# Antibody substitutions against a YopX protein domain-containing protein

Target, a YopX protein domain-containing protein: MYGWIITRDVLFEKGDHSEAETEKIGTMGGHNTTFSKEEILKGVAFQMYDDDMNLYYEGKIVGDYDGFEPLDDFGMPNAGCTSIWYNGKQL

Starting antibody Fv, numbered sequentially along each chain: VH: EVQLQQSGAELVKPGASVKLSCTSSGFTSSTGLFQWVKQRPEEGLEWIGRINEQNRNTKYDPKFQGKATITVDTSSNTAYLQLNSLTSEDTALYYCTRMAFRGIKPYYYWGQGTLVTVSA VL: DIQMTQSPASLSASVGETVTITCRASGNIYNALSWFQQKQGKSPQLLVYSASRLADGVPSRFSGSGSGTQYSLKINSLQPEDFGTYYCQHMYDYPYTFGGGTKLEIK

The two are predicted to dock like this:
């Protein structure tokens, strides 16, 4: 069980998205997460980038994760993110 | 040019297993999701699951848990779909797909499909 | 799991008419919706992504709209090459469910 949340959508701020993605909570296997939004917001911060190092998203993650979940679940399929970063280091 | 080439048609008996392949070429990134989609005759598309080739993490539609296993060989840029305990319900065309992006714009690439026929 | 209910299942129309196909999601999918066209004997091809954005090479007579749980694909001034089957798919959460499809036939 893991949960992540997008806390900043840089694509929306630049006008590249028509809606903010900041309220989206990711899941594993389509059945999410005993975690509340408030619990996820206290999680570990991540950033997702494209292959030119443009920042697309910031977010938080909690639970039993390997670190790629926000990239696999959301950043790659929705915006073409290619990397995810924790504490200033690419995973 | 980006291409997805799938293995040839399979004629198999009930109860057997089959392993389908999908080889990609022309992609410049090692990070990607291979996906598999089922289409039975005169029916719609069903998403089976996906694999991230970088970390080999998989996700499946619950309907395919235990039926399907998705793997990848990154050295050959090939994804595989193994189907177990075949029945007539598994007779279908199976597509692989992969996404690429130019900026935020997606491009979907689809293989040509592999027909699996399960017949006594 | 989010299910996609697509309607109508089939549609007959003449060249030059305007048609609309709809998809309803069982929960909010936040515009993470794509439309695909599949012509007889061919692999599907992307028409629309992010609910309303046209894929490259897709004629402007196609348009996507909607938000939340309700989404539509509109085809203005149908051409002979537009007949085939159309599918929506969401990629908001697993499983990435397709709609049941709409077969568009010439009247």
């Amino acid at each position: 069980m893991y949960g992540w949340i997008i806390t900043r959508d840089v694509l929306f701020e630049k006008g590249d998205h028509s809606e903010a993605e900041t309220e989206k909570i990711g899941t594993m296997g389509g059945h999410n997460t005993t975690f509340s939004k408030e619990e996820i917001l206290k999680g570990v911060a991540f950033q997702m980038y494209d292959d030119d190092m443009n920042l697309y998203y910031e977010g938080k993650i909690v639970g039993d994760y390997d670190g790629f979940e926000p990239l696999d679940d959301f950043g790659m399929p929705n915006a073409g993110c290619t990397s995810i970063w924790y504490n200033g280091k690419q995973l | 040019e980006v291409q997805l080439q799938q293995s040839g048609a399979e004629l198999v008996k009930p109860g057997a297993s089959v392993k389908l392949s999908c080889t990609s070429s022309g992609f410049t990134s090692s990070t990607g999701l291979f996906q598999w989609v089922k289409q039975r005759p005169e029916e719609g598309l069903e998403w089976i699951g996906r694999i991230n080739e970088q970390n080999r993490n998989t996700k499946y539609d619950p309907k395919f848990q235990g039926k399907a296993t998705i793997t990848v060989d990154t050295s050959s840029n090939t994804a595989y779909l193994q189907l177990n305990s075949l029945t007539s319900e598994d007779t279908a065309l199976y597509y692989c797909t992969r996404m690429a992006f130019r900026g935020i714009k997606p491009y979907y690439y689809w293989g040509q499909g592999t027909l699996v026929t399960v017949s006594a | 799991d989010i299910q996609m209910t697509q309607s109508p299942a089939s549609l007959s129309a003449s060249v030059g008419e305007t048609v609309t196909i709809t998809c309803r999601a069982s929960g909010n999918i936040y515009n993470a919706l794509s439309w695909f066209q599949q012509k007889q004997g061919k692999s599907p091809q992307l028409l629309v992504y992010s609910a309303s954005r046209l894929a490259d090479g897709v004629p402007s007579r196609f348009s996507g709209s909607g938000s939340g749980t309700q989404y539509s694909l509109k085809i203005n001034s149908l051409q002979p090459e537009d007949f085939g089957t159309y599918y929506c798919q969401h990629m908001y959460d697993y499983p990435y469910t397709f709609g049941g499809g709409t077969k568009l036939e010439i009247k």

All structures and binding outcomes here were computed, and none were measured.

## 1. Heavy N52H and K59W

With heavy N52H and K59W, predicted affinity fell below that of the reference, the best design so far, here still the starting antibody. In CDR-H2, N52 had hydrogen-bonded to target D72, and K59 had rested against target M28. Larger rings may have fitted poorly, but the mutant could not be placed reliably.

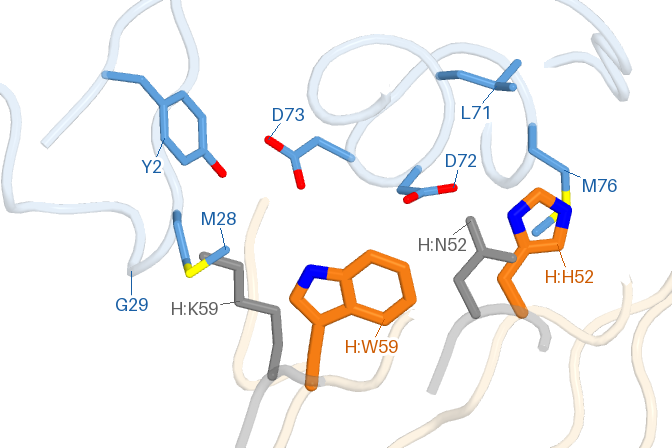
Heavy N52H and K59W near target M28 and D72, with old side chains gray, new ones orange and target residues blue. Each close-up shows one of several predicted models, with close polar atoms joined by dashes; the discussion ignores those that don't recur across predictions.

## 2. Heavy N57Q with light Y30I, R53V and Y96L

Modeling suggested that heavy N57Q with light Y30I, R53V and Y96L greatly loosened binding. Heavy N57 had hydrogen-bonded to target D66, and light Y96 to the target D73 backbone, while the other positions contributed little contact. The mutant's pose was too uncertain to explain the loss.

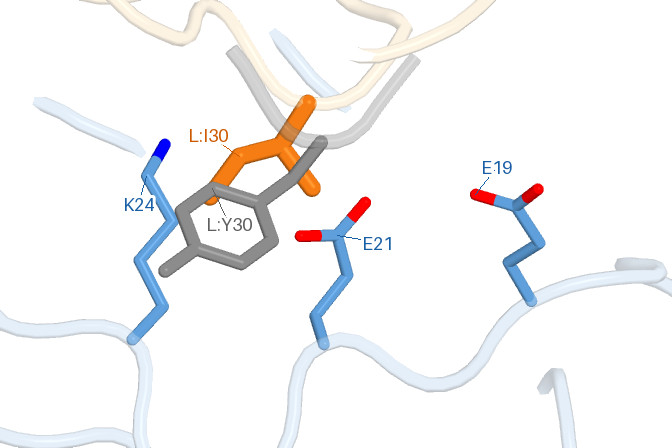
Light Y30I near target E19, E21 and K24.

## 3. Heavy K59D and I104V

Heavy K59D and I104V produced a looser predicted binder. The first reversed a charge beside target M28, and the second shortened a CDR-H3 side chain touching target L11, D16 and Y56. Adding an acid may have suited this acidic target poorly, although no dependable pose emerged.

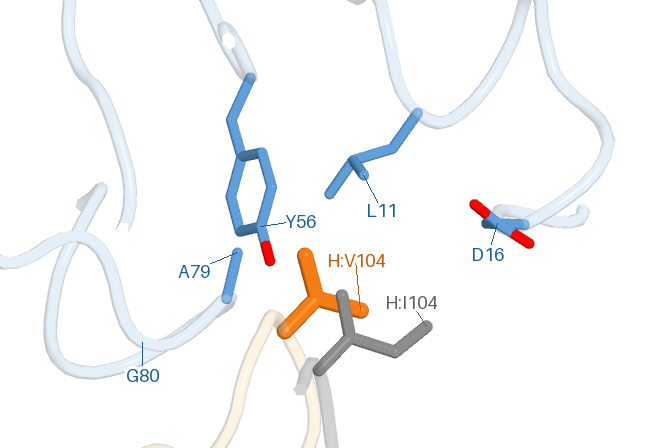
Heavy I104V, overlaid on the earlier design's pose, near target L11, D16 and Y56.

## 4. Heavy G32Q, N52Y, N55V and F101W

Heavy G32Q, N52Y, N55V and F101W together severely impaired predicted binding. Both asparagines had hydrogen-bonded to target D72, and F101 had covered target M76 through G80. Lost amides or added bulk could have been responsible, but the mutant's position remained unresolved.

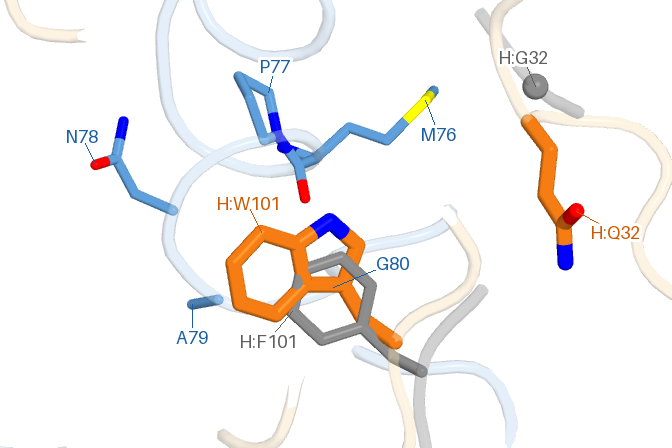
Heavy F101W and G32Q, overlaid on the earlier design's pose, near target M76 through G80.

## 5. Heavy L33Y and light Y94H

What heavy L33Y and light Y94H did to predicted binding was weaken it sharply. Heavy L33 had touched target M76, while light Y94 in CDR-L3 had hydrogen-bonded to target D73 and the D72 backbone. The shorter histidine perhaps could not reach them, though no trustworthy pose confirmed this.

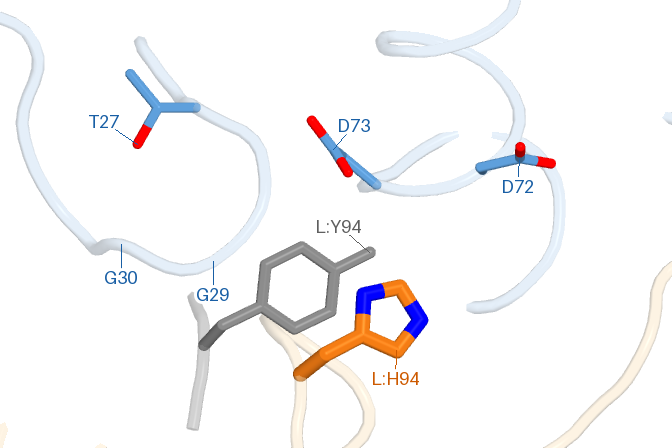
Light Y94H near target D72 and D73.

## 6. Light M91S and Y96F

With light M91S and Y96F, predicted affinity rose, and this mutant became the reference. In CDR-L3, M91 had only grazed target P77, whereas S91 hydrogen-bonded to target N78 through both backbone and side chain. F96 gave up tyrosine's bond to the target D73 backbone and lay against P77, a natural nonpolar partner.

These gains apparently outweighed the costs. Light Y94 lost its bond to target D73, heavy F101 left target M76, and light D93 approached the like-charged target D73.

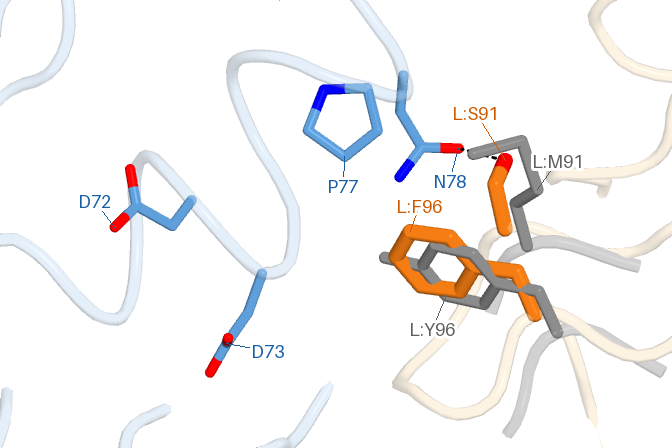
Light Y96F and M91S near target D73, P77 and N78.

## 7. Light N31S and S91M

The modeled complex suggested that light N31S and S91M loosened binding. Restoring methionine kept the backbone bond to target N78 but removed the side-chain bond, consistent with a useful serine hydroxyl. However, S31 in CDR-L1 also lost asparagine's bond to the target A20 backbone, and heavy R50 lost its salt bridge with target D73, leaving the cause ambiguous.

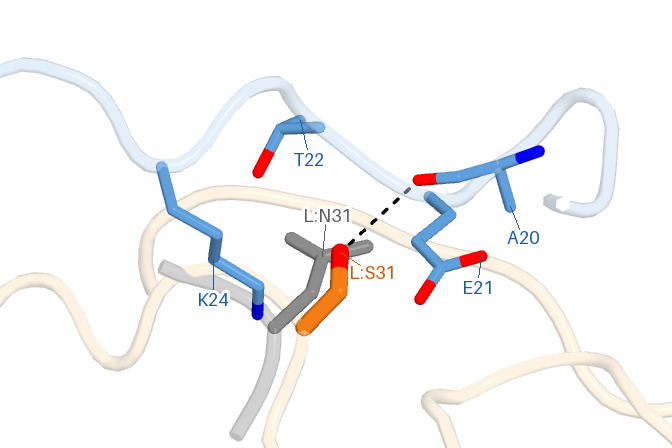
Light N31S near target A20, T22 and K24.

## 8. Heavy R50K and F101K

Heavy R50K and F101K yielded a far looser predicted binder, with no convincing pose. R50 had formed a salt bridge with target D73, and F101 had lain across target N78, A79 and G80. Lysine kept arginine's charge, but probably reproduced neither its hydrogen-bonding geometry nor phenylalanine's flat surface.

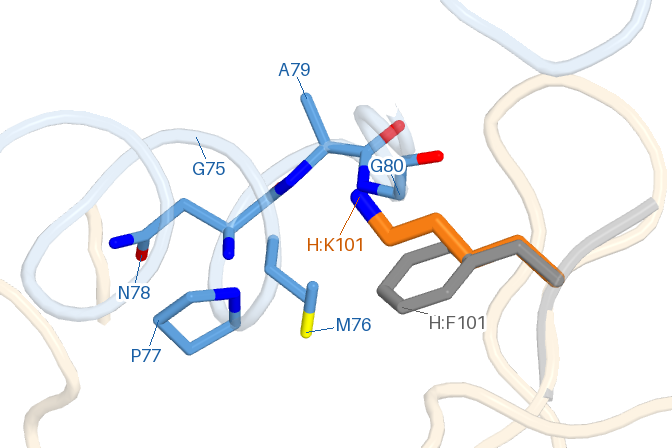
Heavy F101K, overlaid on the earlier design's pose, near target N78, A79 and G80.

## 9. Heavy T31D and light F96R

Heavy T31D and light F96R greatly impaired predicted binding. Heavy T31 had brushed target M76, and light F96 had contacted target P77. Both substitutions put charges beside nonpolar residues, a plausible penalty, although the resulting geometry was uncertain.

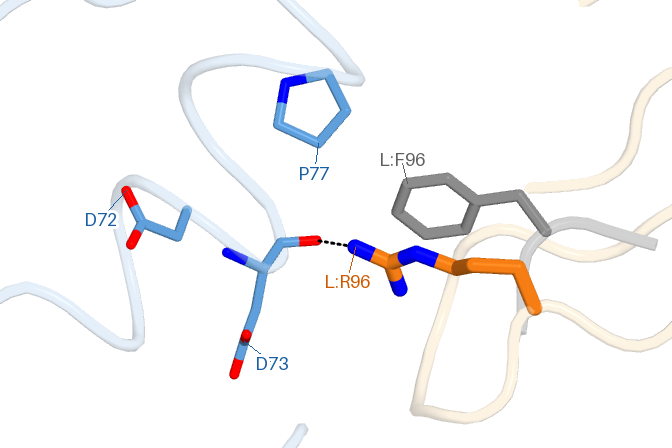
Light F96R near target D72, D73 and P77.

## 10. Heavy I104L and light D93Y

The predicted effect of heavy I104L and light D93Y was much weaker binding. Heavy L104 kept isoleucine's contacts with target L11 and Y56 and also touched D16. Light Y93 removed the like-charge pairing with target D73 but lost contact with G29, while light Y92 lost its bond to the target M28 backbone. Disturbing CDR-L3 may therefore have cost more than relieving repulsion gained.

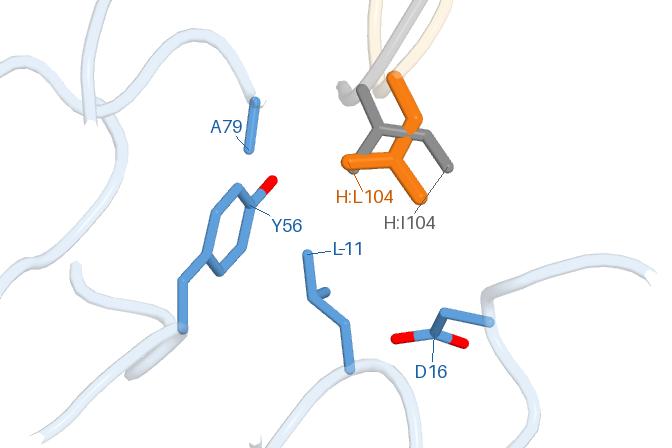
Heavy I104L near target L11, D16 and Y56.

## 11. Heavy N55R and light A32L

With heavy N55R and light A32L, predicted affinity rose substantially, making this mutant the reference. Heavy R55 stayed against target F68 and replaced a neutral hydrogen bond to target D72 with a salt bridge. Heavy N57 also switched from target D66 to D72.

In CDR-L1, A32 had scarcely reached target N78, but L32 contacted target K24, F74 and N78. Charge pairing and fuller packing could both have helped.

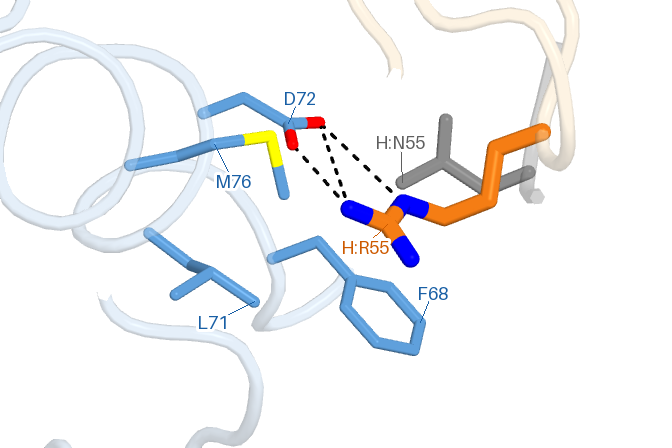
Heavy N55R near target F68 and D72.

## 12. Heavy R55K and light S50N

Modeling indicated that heavy R55K and light S50N loosened binding. Heavy K55 still touched target F68 but lost the D72 salt bridge, suggesting that arginine's reach and shape mattered beyond its charge. In CDR-L2, light S50 had hydrogen-bonded to target E21, whereas N50 made no lasting contact.

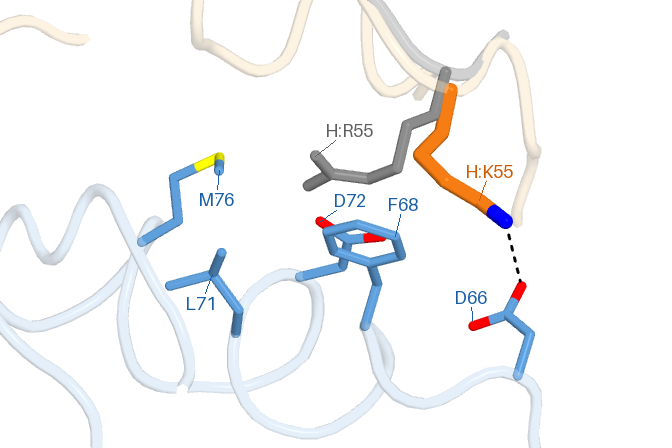
Heavy R55K near target F68 and D72.

## 13. Light Y30L and P95M

Light Y30L and P95M gave a looser predicted binder. Y30 in CDR-L1 had spanned target K24, G26 and T27, but the smaller leucine reached only T27. P95 had merely skimmed target H31, yet it may have braced CDR-L3, since light Y94 lost its bond to the target D72 backbone. Heavy L33 also left target P77.

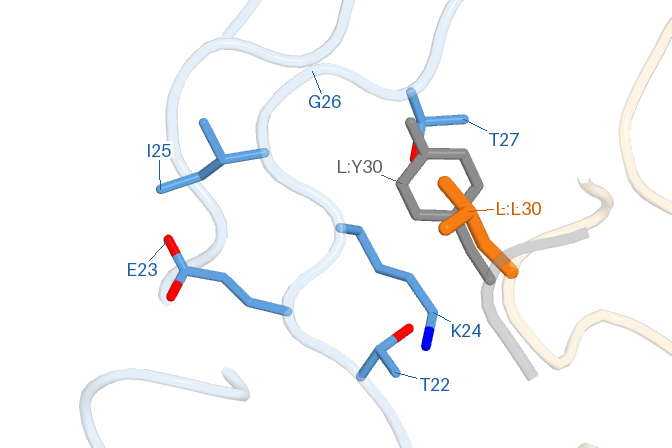
Light Y30L near target K24, G26 and T27.

## 14. Heavy R55Y and F101W

Heavy R55Y and F101W markedly impaired predicted binding. Y55 retained contact with target F68 but could not form the D72 salt bridge. W101 still covered target P77 through G80 and added a bond to the M76 backbone. The lost bridge was the visible cost, although tryptophan, present in both this mutant and mutant 4, could also have hurt.

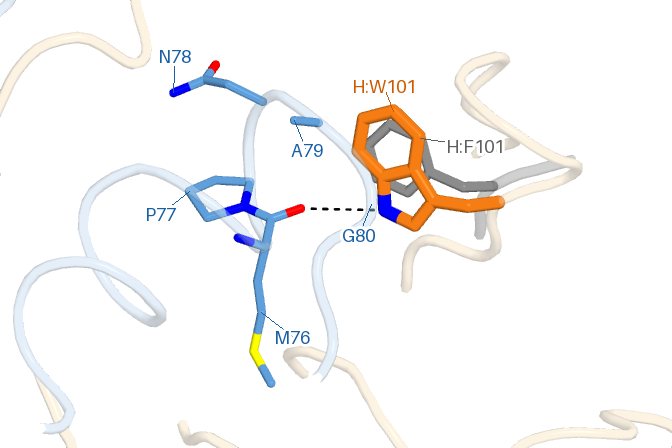
Heavy F101W near target M76 through G80.

## 15. Heavy G32S, I104R and P106K with light N31G

What heavy G32S, I104R and P106K with light N31G did to predicted binding was strengthen it, and the mutant became the reference. Heavy R104 kept isoleucine's contacts with target L11 and Y56, adding a salt bridge with D16 and a bond to the A79 backbone. Arginine's long stem and charged tip seemed suited to this mixed surface. Heavy K106 bonded to the target P77 backbone, where proline had made no stable contact.

Heavy S32, like glycine, only grazed target M76. Light G31 gave up a hydrogen bond to target T22, but light S52 gained one to target S18, and light R53 formed a salt bridge with target D16. No substitution could be credited alone.

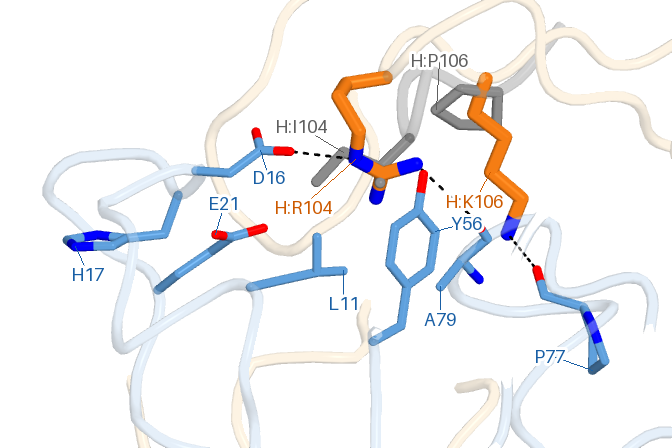
Heavy I104R and P106K near target D16, Y56, P77 and A79.

## 16. Heavy R55T and R104G

With heavy R55T and R104G, predicted affinity fell. T55 kept contact with target F68 but lost the D72 salt bridge, and heavy N57 also released target D72. G104 lost all of arginine's contacts, including the bridge to target D16. The drop was consistent with these arginines supporting the interface.

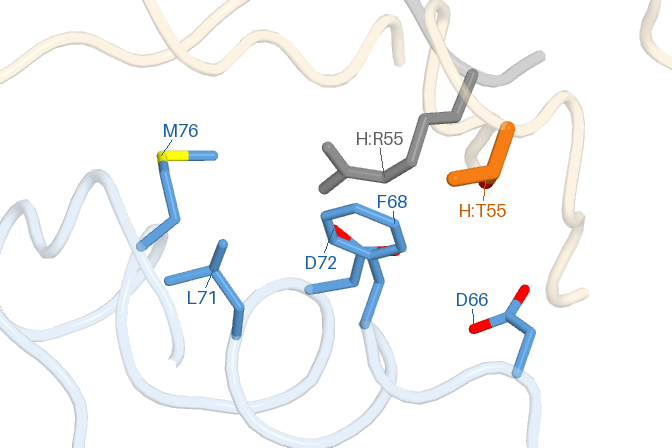
Heavy R55T near target F68 and D72.

## What the predictions favored

Mutant 15 was best overall, with a confidently modeled interface and far stronger predicted binding than the starting antibody. It carried heavy G32S, N55R, I104R and P106K, and light N31G, A32L, M91S and Y96F.

Its sequence was: VH: EVQLQQSGAELVKPGASVKLSCTSSGFTSSTSLFQWVKQRPEEGLEWIGRINEQRRNTKYDPKFQGKATITVDTSSNTAYLQLNSLTSEDTALYYCTRMAFRGRKKYYYWGQGTLVTVSA VL: DIQMTQSPASLSASVGETVTITCRASGNIYGLLSWFQQKQGKSPQLLVYSASRLADGVPSRFSGSGSGTQYSLKINSLQPEDFGTYYCQHSYDYPFTFGGGTKLEIK

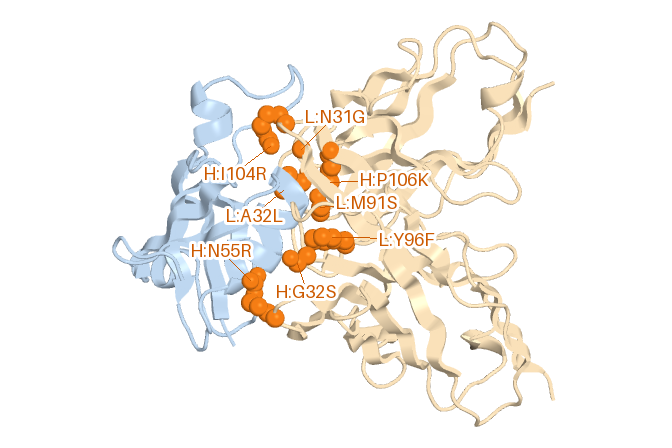
The whole final complex, with the target pale blue, the binder pale orange and side chains differing from the start as orange spheres.

Because substitutions always came in groups, individual preferences remained inferences. Along the target's helical stretch, the predictions favored arginine at heavy 55, with asparagines at heavy 52 and 57, around target D72. They favored nonpolar cover of target M76 through G80 from heavy L33, M99 and F101 and light F96, plus leucine at light 32 against target F74 and serine at light 91 for target N78.

At the target's acidic loop, they favored arginines at heavy 104 and light 53 for target D16, and serine at light 50 for target E21. Tyrosines at light 30, 92 and 94 supplied broad contacts or bonds to the target backbone.

The predictions argued against swapping heavy R55 even for lysine, replacing either phenylalanine with a charged residue, enlarging heavy N52, or disturbing light D93 through P95.